Mutating a nanobody against a bacterial acylneuraminate cytidylyltransferase

The target was a bacterial acylneuraminate cytidylyltransferase, with this sequence: MGKYINNDRILVLIPARGGSKGIPFKNLALVGDKPLIAHTIEAANNCNLSMSVIVSTDSEDIAKIALKFGAEVPFLRPTHLALDHSPTIESVVYTIEKLKNMGRTFDTLILLQPTSPLRSEIDILSALNLFYQSNRQGVVSVSLADVKPILLRTIKSNYLLPLISTSSKSNSSIRRQDMEEVYIVNGAIYINSISEVDSTLSFNDNSIPYIMPRERSIDIDTLEDLEKARALFKVAN

The starting nanobody, numbered sequentially rather than by an antibody scheme: QVQLVESGGGLVQAGGSLRLSCAASGFTSILNITYWYRQAPGKEREWVAAILLLLGSKEYADSVKGRFTISRDNAKNTVYLQMNSLKPEDTAVYYCYVTSEEDYWGQGTQVTVSA

Predicted starting complex, target first:
Amino acid sequence: MGKYINNDRILVLIPARGGSKGIPFKNLALVGDKPLIAHTIEAANNCNLSMSVIVSTDSEDIAKIALKFGAEVPFLRPTHLALDHSPTIESVVYTIEKLKNMGRTFDTLILLQPTSPLRSEIDILSALNLFYQSNRQGVVSVSLADVKPILLRTIKSNYLLPLISTSSKSNSSIRRQDMEEVYIVNGAIYINSISEVDSTLSFNDNSIPYIMPRERSIDIDTLEDLEKARALFKVAN
Amino acid sequence: QVQLVESGGGLVQAGGSLRLSCAASGFTSILNITYWYRQAPGKEREWVAAILLLLGSKEYADSVKGRFTISRDNAKNTVYLQMNSLKPEDTAVYYCYVTSEEDYWGQGTQVTVSA
Repeated sequence: MGKYINNDRILVLIPARGGSKGIPFKNLALVGDKPLIAHTIEAANNCNLSMSVIVSTDSEDIAKIALKFGAEVPFLRPTHLALDHSPTIESVVYTIEKLKNMGRTFDTLILLQPTSPLRSEIDILSALNLFYQSNRQGVVSVSLADVKPILLRTIKSNYLLPLISTSSKSNSSIRRQDMEEVYIVNGAIYINSISEVDSTLSFNDNSIPYIMPRERSIDIDTLEDLEKARALFKVAN
Repeated sequence: QVQLVESGGGLVQAGGSLRLSCAASGFTSILNITYWYRQAPGKEREWVAAILLLLGSKEYADSVKGRFTISRDNAKNTVYLQMNSLKPEDTAVYYCYVTSEEDYWGQGTQVTVSA
């Protein structure tokens, strides 16, 4: 990795809007002895690489805390890019273009969601190594899913429909232990070449997997998730 | 260490007002966030309002915007929820929830709004 990094200008972007439907001030709520967002900022800084670690936020509260924990906030995100329905890709494109207009250019994007407080510098470095080894193909972090896709159904007009259609006549002969392992995107790490980032990019469709253990793949959306994360930090520490 | 004492609940006619108090002690973090949650019979607990100690920023659920006001008296270490223009659907047990280094819930105070 050291021989790949020497000429690579890396932007670490941490998107953190102030609003949240589930938990008000979620990114500033304490997990352990630090705000939620601080765990991600510190994971990025603990990589000990020459990277620009930037928080994209519309919130002055988040900006103040991000600066305290060693990230940059060179400008605030416009409010129209921080709505509940605003796609993350739009704020990412906006941020990259504004940095370019300020004379700051990059080769690699590392996108880190602050809602993954157990993703560490080891995960970031491992994912970055996969990015270089794959000749800079998009990387996405995943974890082993705790579901059996053949058993999944949707409900449409009061009828059950299989989520995954199989044409196998011997569907009942597929043993549970013979099913292919499936993975879920956990939202913790995305890595792309900056040259490929535009409004059509789908981060979840990155093809190179970085596999994370389920126990480090917590994504905080609800109060219950926050309580679980806090409990895990008490045990780990 | 941390203690939360809620007060101010009661019975009120629709259109009336109540002021809830959450007196807190034992907090040391400047990132203290105080929430008001409520839980109506047969429903999930939902947040209503929140105040962040750092810059005094406030958030409200859509169902109460313009009617409820959250505030803090730092000298008394007390957070208030002023509830105006109360409706029968505001009937619930109201909980103070404080997050600092750990999670702390109050015991709850009943608010009943009669038609």

All structures and mutation effects described here came from computational prediction, and none was measured.

The first trial combined L52I in the nanobody's CDR2 with Y97A in its CDR3, and the pair was predicted to weaken binding greatly. In the starting design, Leu52 lay against the target's Phe25 and Asp61, while Tyr97 rested on the target's Leu223. The variant could not be placed on the target with confidence, so there were no new contacts to compare. Isoleucine branches closer to the backbone than leucine, and alanine lacks the aromatic ring altogether, so either mutation could have spoiled the fit. The starting sequence remained the working design.

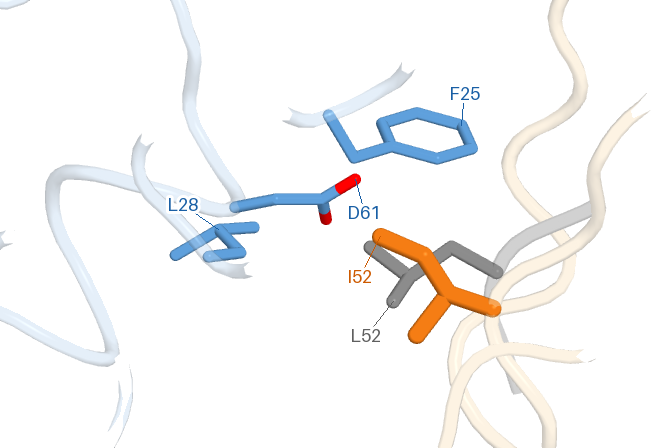
The L52I mutation beside target residues Phe25, Leu28 and Asp61, with the old side chain in gray, the new one in orange and the target's residues in blue. Only one of the repeated predictions is pictured each time, with dashes for its possible hydrogen bonds; a bond that most other predictions lack is treated as absent in the text.

The next trial made L52F alone, and predicted affinity was much lower. Again no reliable pose emerged. A phenylalanine might seem a natural partner for the target's Phe25, but its ring is larger and more rigid than the leucine side chain. The space between Phe25 and Asp61 may have been too tight for it. Leu52 stayed.

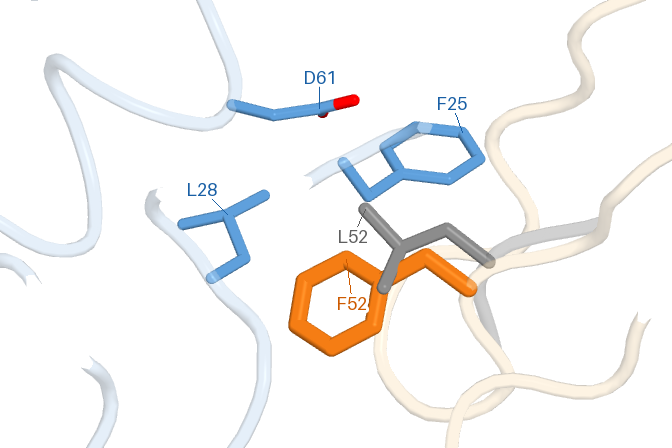
The L52F mutation with the target's Phe25, Leu28 and Asp61.

L55F in CDR2 and T99L in CDR3 were then tried together, and the variant ranked better. The nanobody's Leu55 had touched the target's Glu60 and Asp61. Phe55 instead lay along the helix bearing Asp61, Lys64 and Ile65, where a broad ring can cover both isoleucine and the hydrocarbon stem of lysine. It appeared to take over from the nanobody's Leu54, which lost its packing on Lys64 and Ile65, and Leu31, which lost Ile65.

At the other site, Thr99 had formed a hydrogen bond with the target's Arg230. Leu99 exchanged this for nonpolar contact with the target's Ala29 and Leu226, while the backbone of the nanobody's Glu101 picked up a hydrogen bond to Arg230. Better hydrophobic packing could explain the gain, though neither mutation could be credited separately. Both entered the working design.

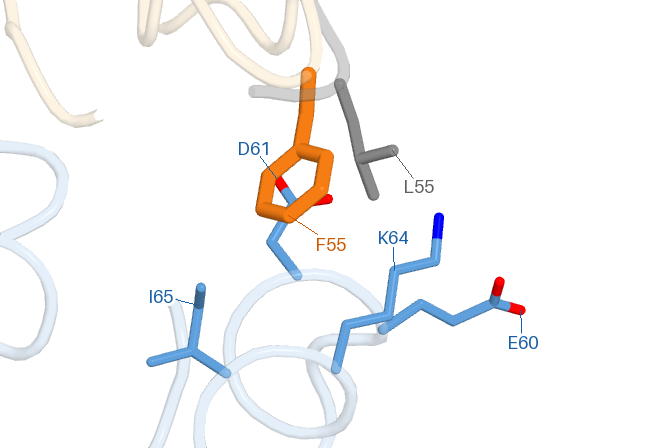
The L55F mutation with the target's Glu60, Asp61, Lys64 and Ile65.

With L52V, predicted affinity was essentially unchanged. The shorter valine kept the contact with the target's Phe25 and touched Leu28, but no longer reached Asp61. Small shifts elsewhere seemed to offset one another: for example, the nanobody's Ile33 gained contact with the target's Leu28, while its Trp47 lost a hydrogen bond to the backbone of the target's Lys21. Position 52 apparently tolerated a smaller aliphatic residue, but with no advantage to be had, the working design kept leucine.

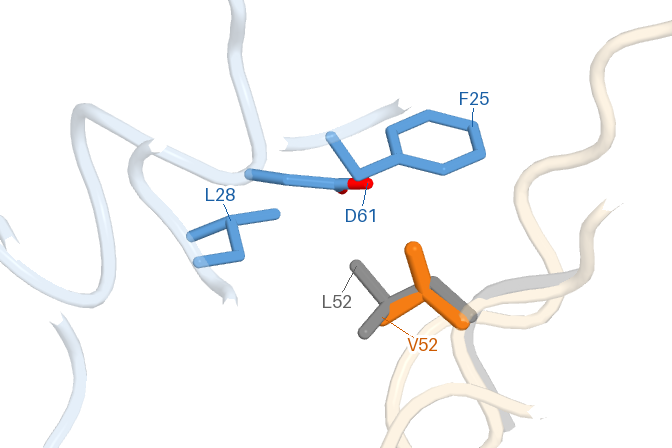
The L52V mutation with the target's Phe25, Leu28 and Asp61.

E101I, in CDR3, was expected to enhance affinity. Glu101 had bonded to the target's Arg230 through its backbone, an interaction that does not require a glutamate side chain. Ile101 preserved that bond and added packing against the target's Asp33. The nanobody's Leu99 also settled against Arg230, and its framework residue Tyr37 met the target's Leu223. The likely benefit was extra contact surface, perhaps helped by removing a negative charge from the neighborhood of Asp33. The mutation was carried forward.

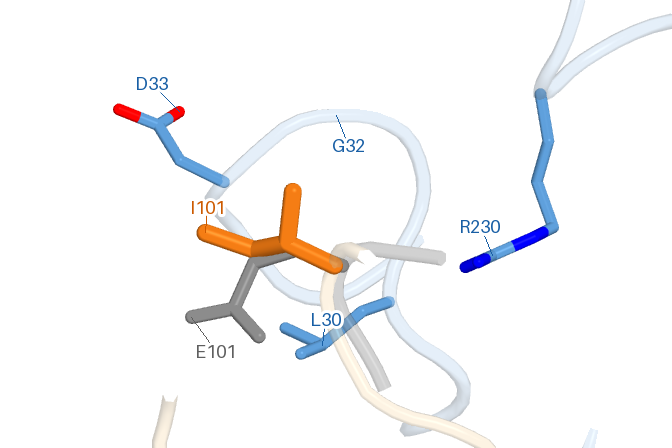
The E101I mutation with the target's Leu30, Gly32, Asp33 and Arg230.

The S57P variant, altered in CDR2, was predicted to bind far worse. The nanobody's Ser57 had sat against the target's Phe25 and formed a hydrogen bond with Asp61, whereas the proline variant had no dependable binding pose. Proline has neither a hydroxyl nor a backbone NH to donate a hydrogen bond, and it restricts the backbone's shape. Either effect could have mattered, and serine was retained.

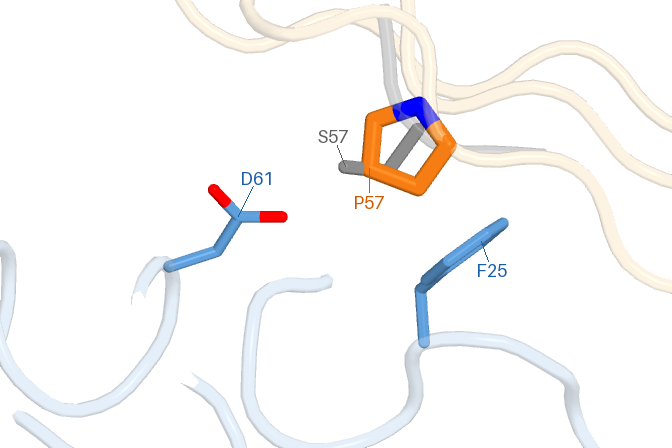
The S57P mutation with the target's Phe25 and Asp61.

Pairing I33F in CDR1 with L52R in CDR2 gave a much lower predicted affinity. In the working design, Ile33 contacted the target's Phe25 and Ala29, and Leu52 by now contacted Phe25, Leu28 and Asp61. The prediction for the variant did not settle on a trustworthy arrangement. Arginine could in principle pair with Asp61, but it would also bring a long, charged side chain into a largely nonpolar spot, just as Phe33 added bulk nearby. Crowding around Phe25 was plausible, although the two effects could not be separated. Neither mutation was kept.

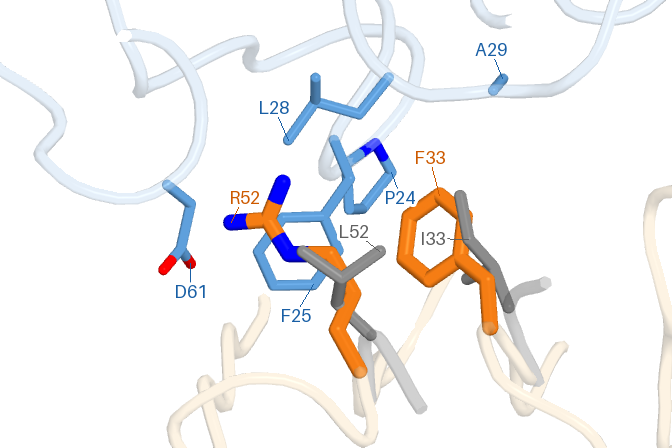
The I33F and L52R mutations, overlaid on the earlier design's pose, with the target's Pro24, Phe25, Leu28, Ala29 and Asp61.

Y97L, in CDR3, was predicted to weaken binding. Leu97 still touched the target's Leu223, as Tyr97 had, while the nanobody's Leu99 gained contact with Leu223 and lost contact with the target's Ala29. These changes only partly explained the result. The broad tyrosine ring may have covered Leu223 more fully and helped to keep Leu99 in place. Tyr97 remained in the working design.

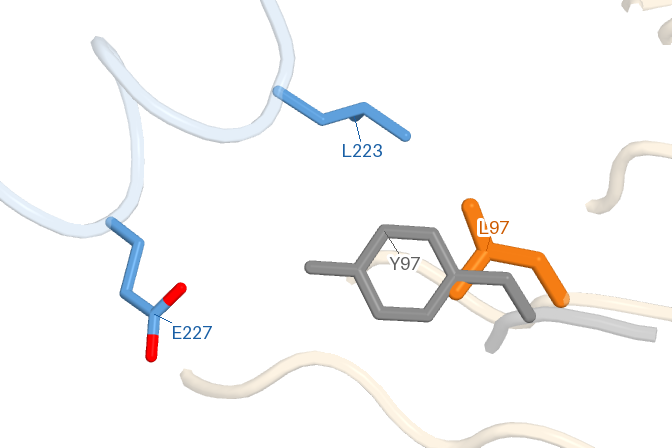
The Y97L mutation with the target's Leu223 and Glu227.

The following trial introduced S57Q, which ranked far worse. The serine's contacts with the target's Phe25 and Asp61 gave way to a complex too uncertain to interpret. Glutamine can donate hydrogen bonds, but its polar group sits much farther from the backbone. The result suggested that the site needed a short side chain as well as a donor, and the mutation was dropped.

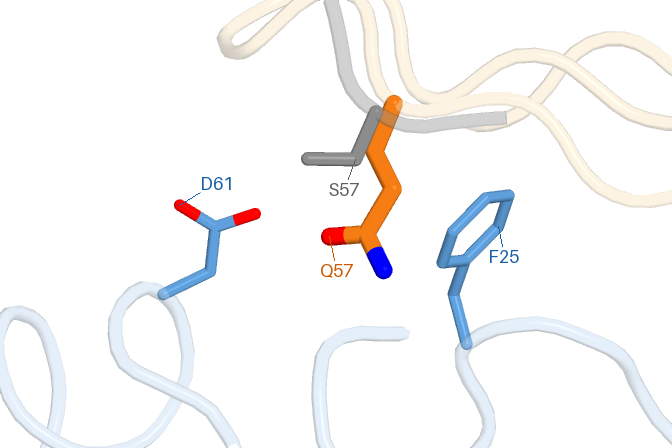
The S57Q mutation with the target's Phe25 and Asp61.

S57K was likewise expected to reduce affinity sharply. Here the pose could be read: Lys57 touched the target's Phe25 and Asp61, but it lost the serine's hydrogen bond and formed no salt bridge in its place. The nanobody's Leu52 also lost contact with Asp61. A nearby opposite charge is of little use if the geometry prevents pairing. Taken with proline and glutamine, lysine pointed to a need for serine's small size and well-placed hydroxyl, so Ser57 stayed.

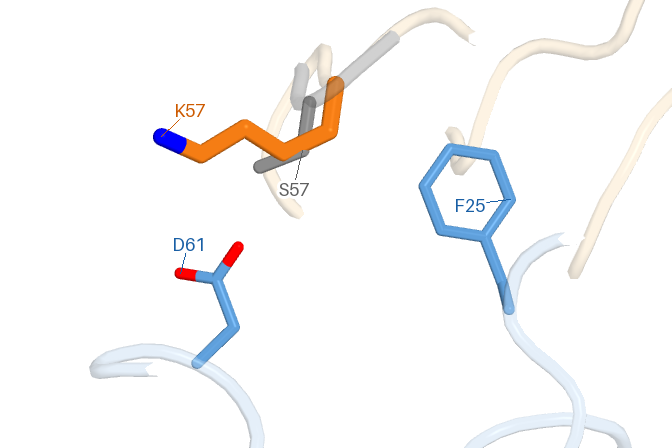
The S57K mutation with the target's Phe25 and Asp61.

For Y35H, in CDR1, predicted affinity fell a long way. Tyr35 had lain against the target's Ile23 and Pro24 and hydrogen-bonded to the Pro24 backbone. His35 kept only the packing on Pro24, presumably because its smaller ring could not reach as far as the tyrosine hydroxyl. The losses extended to the nanobody's Ile101, which no longer bonded to the target's Arg230, and Trp105, which came away from Leu223. Tyr35 thus seemed to help seat the whole nanobody, and it was retained.

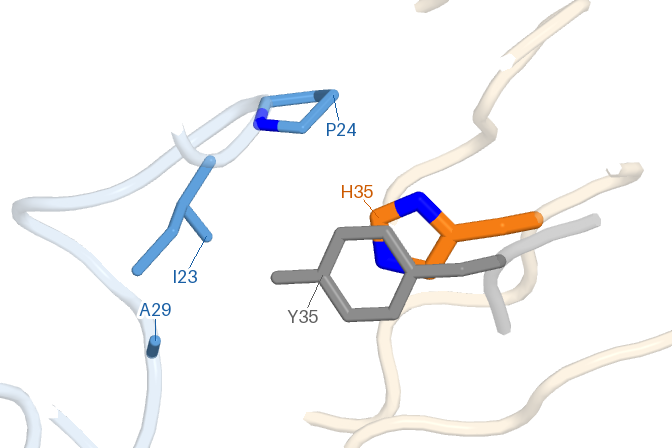
The Y35H mutation with the target's Ile23, Pro24 and Ala29.

A trial with both L54F and F55E in CDR2 was predicted to bind much worse. Leu54 had only grazed the target's Ile65, and Phe54 made no consistent contact with the target. Glu55 formed a salt bridge with the target's Lys64, but it gave up the ring's packing on Lys64 and Ile65 and put a negative charge beside Asp61. The nanobody's Tyr35 also lost the target's Ile23, and its Ile101 lost the bond to Arg230. Repulsion and lost packing probably outweighed the salt bridge, though a cost from Phe54 could not be excluded. The working design was left as it was.

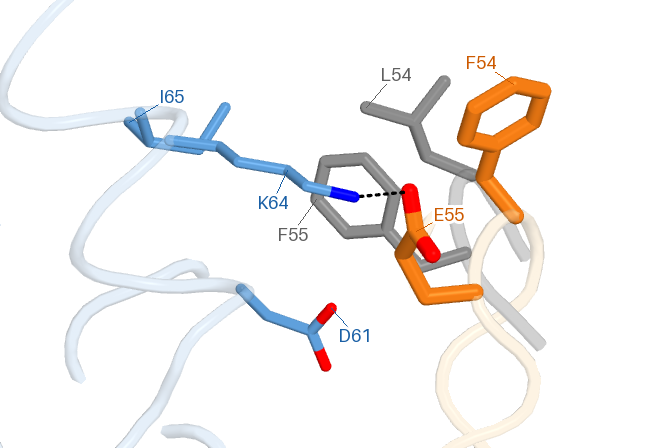
The F55E and L54F mutations with the target's Asp61, Lys64 and Ile65.

D103S, in CDR3, was predicted to strengthen binding. Asp103 had packed against the target's Arg230 and formed a salt bridge with it, but had also sat close to the negatively charged Glu227. Ser103 only brushed Arg230. With the aspartate gone, the nanobody's Tyr97 formed a hydrogen bond to Glu227, and the backbone of its Glu102 bonded to Arg230. Relief of repulsion, together with these new bonds, apparently more than repaid the lost salt bridge. A charged residue has to suit all its neighbors, and not only its partner. Ser103 joined the working design.

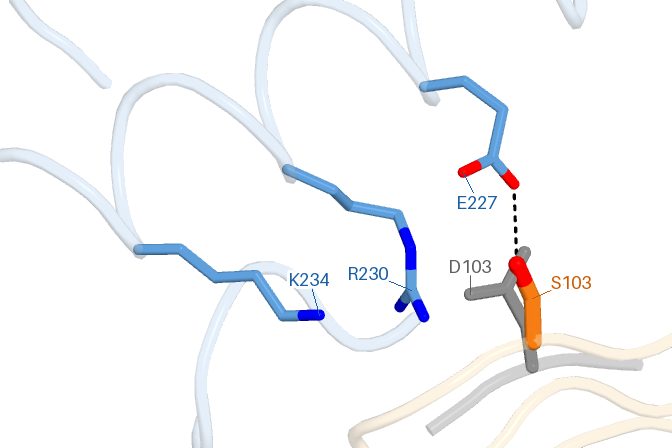
The D103S mutation with the target's Glu227, Arg230 and Lys234.

The CDR1 mutation N32F ranked worse. In the working design, Asn32 hydrogen-bonded to the backbone of the target's Leu28 and Leu30 and also packed against Leu30. Phe32 kept the packing, but its ring could not replace those bonds. The nanobody's Leu52 lost contact with the target's Leu28, and its Ile101 with Asp33. Despite the leucines, this stretch of the target seemed to call for a polar partner for its exposed backbone, and Asn32 was kept.

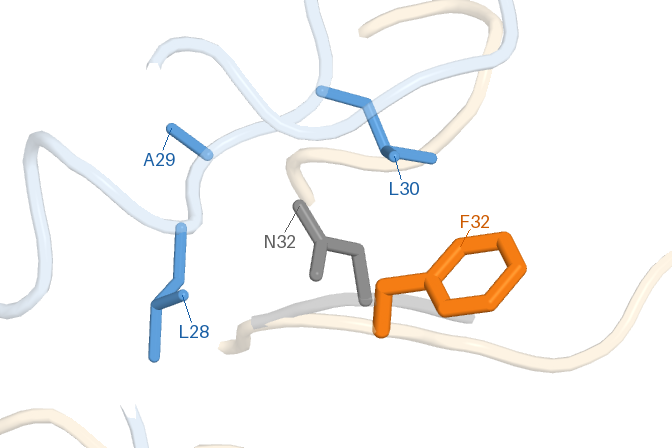
The N32F mutation with the target's Leu28, Ala29 and Leu30.

The best design overall carried L55F, T99L, E101I and D103S. It ranked far better than the starting nanobody, and its interface was predicted with confidence.

Its sequence was: QVQLVESGGGLVQAGGSLRLSCAASGFTSILNITYWYRQAPGKEREWVAAILLLFGSKEYADSVKGRFTISRDNAKNTVYLQMNSLKPEDTAVYYCYVLSIESYWGQGTQVTVSA

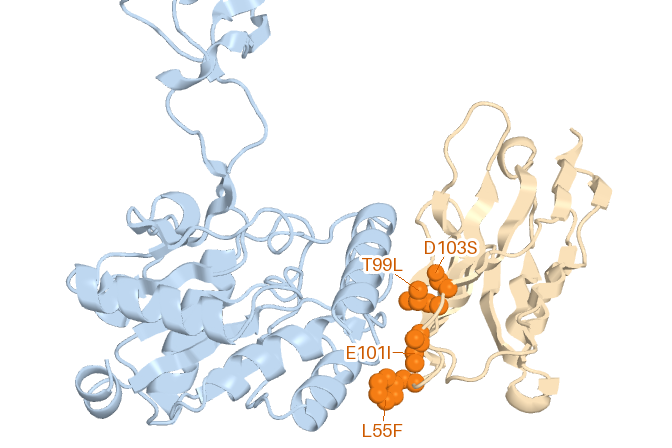
The whole final complex, with the target in pale blue, the nanobody in pale orange and the side chains that differ from the start as orange spheres.

The predictions favored a close fit around the target's Pro24 and Phe25, supplied by the nanobody's Ile33, Tyr35, Trp47, Ala50, Leu52, Ser57 and Glu59. Position 52 suited a modest aliphatic side chain, leucine or valine, and position 57 a small hydrogen-bond donor for the target's Asp61. Tyr35 and Asn32 provided polar groups that reached the target's backbone. Farther out, the favored design had an aromatic ring at 55 over the target's Lys64 and Ile65, and hydrophobic residues at 99 and 101, although 55 and 99 were improved only as a pair.

Along the target's helix from Leu223 to Lys234, the predictions favored tyrosine at nanobody position 97 and a small neutral residue at 103, with the CDR3 backbone bonding to Arg230 and Glu102 pairing with Lys234. They argued against extra bulk near the target's Phe25, against giving up hydrogen bonds to its backbone, and against acidic side chains beside its Glu227 or, less certainly, Asp61, even where a salt bridge was available.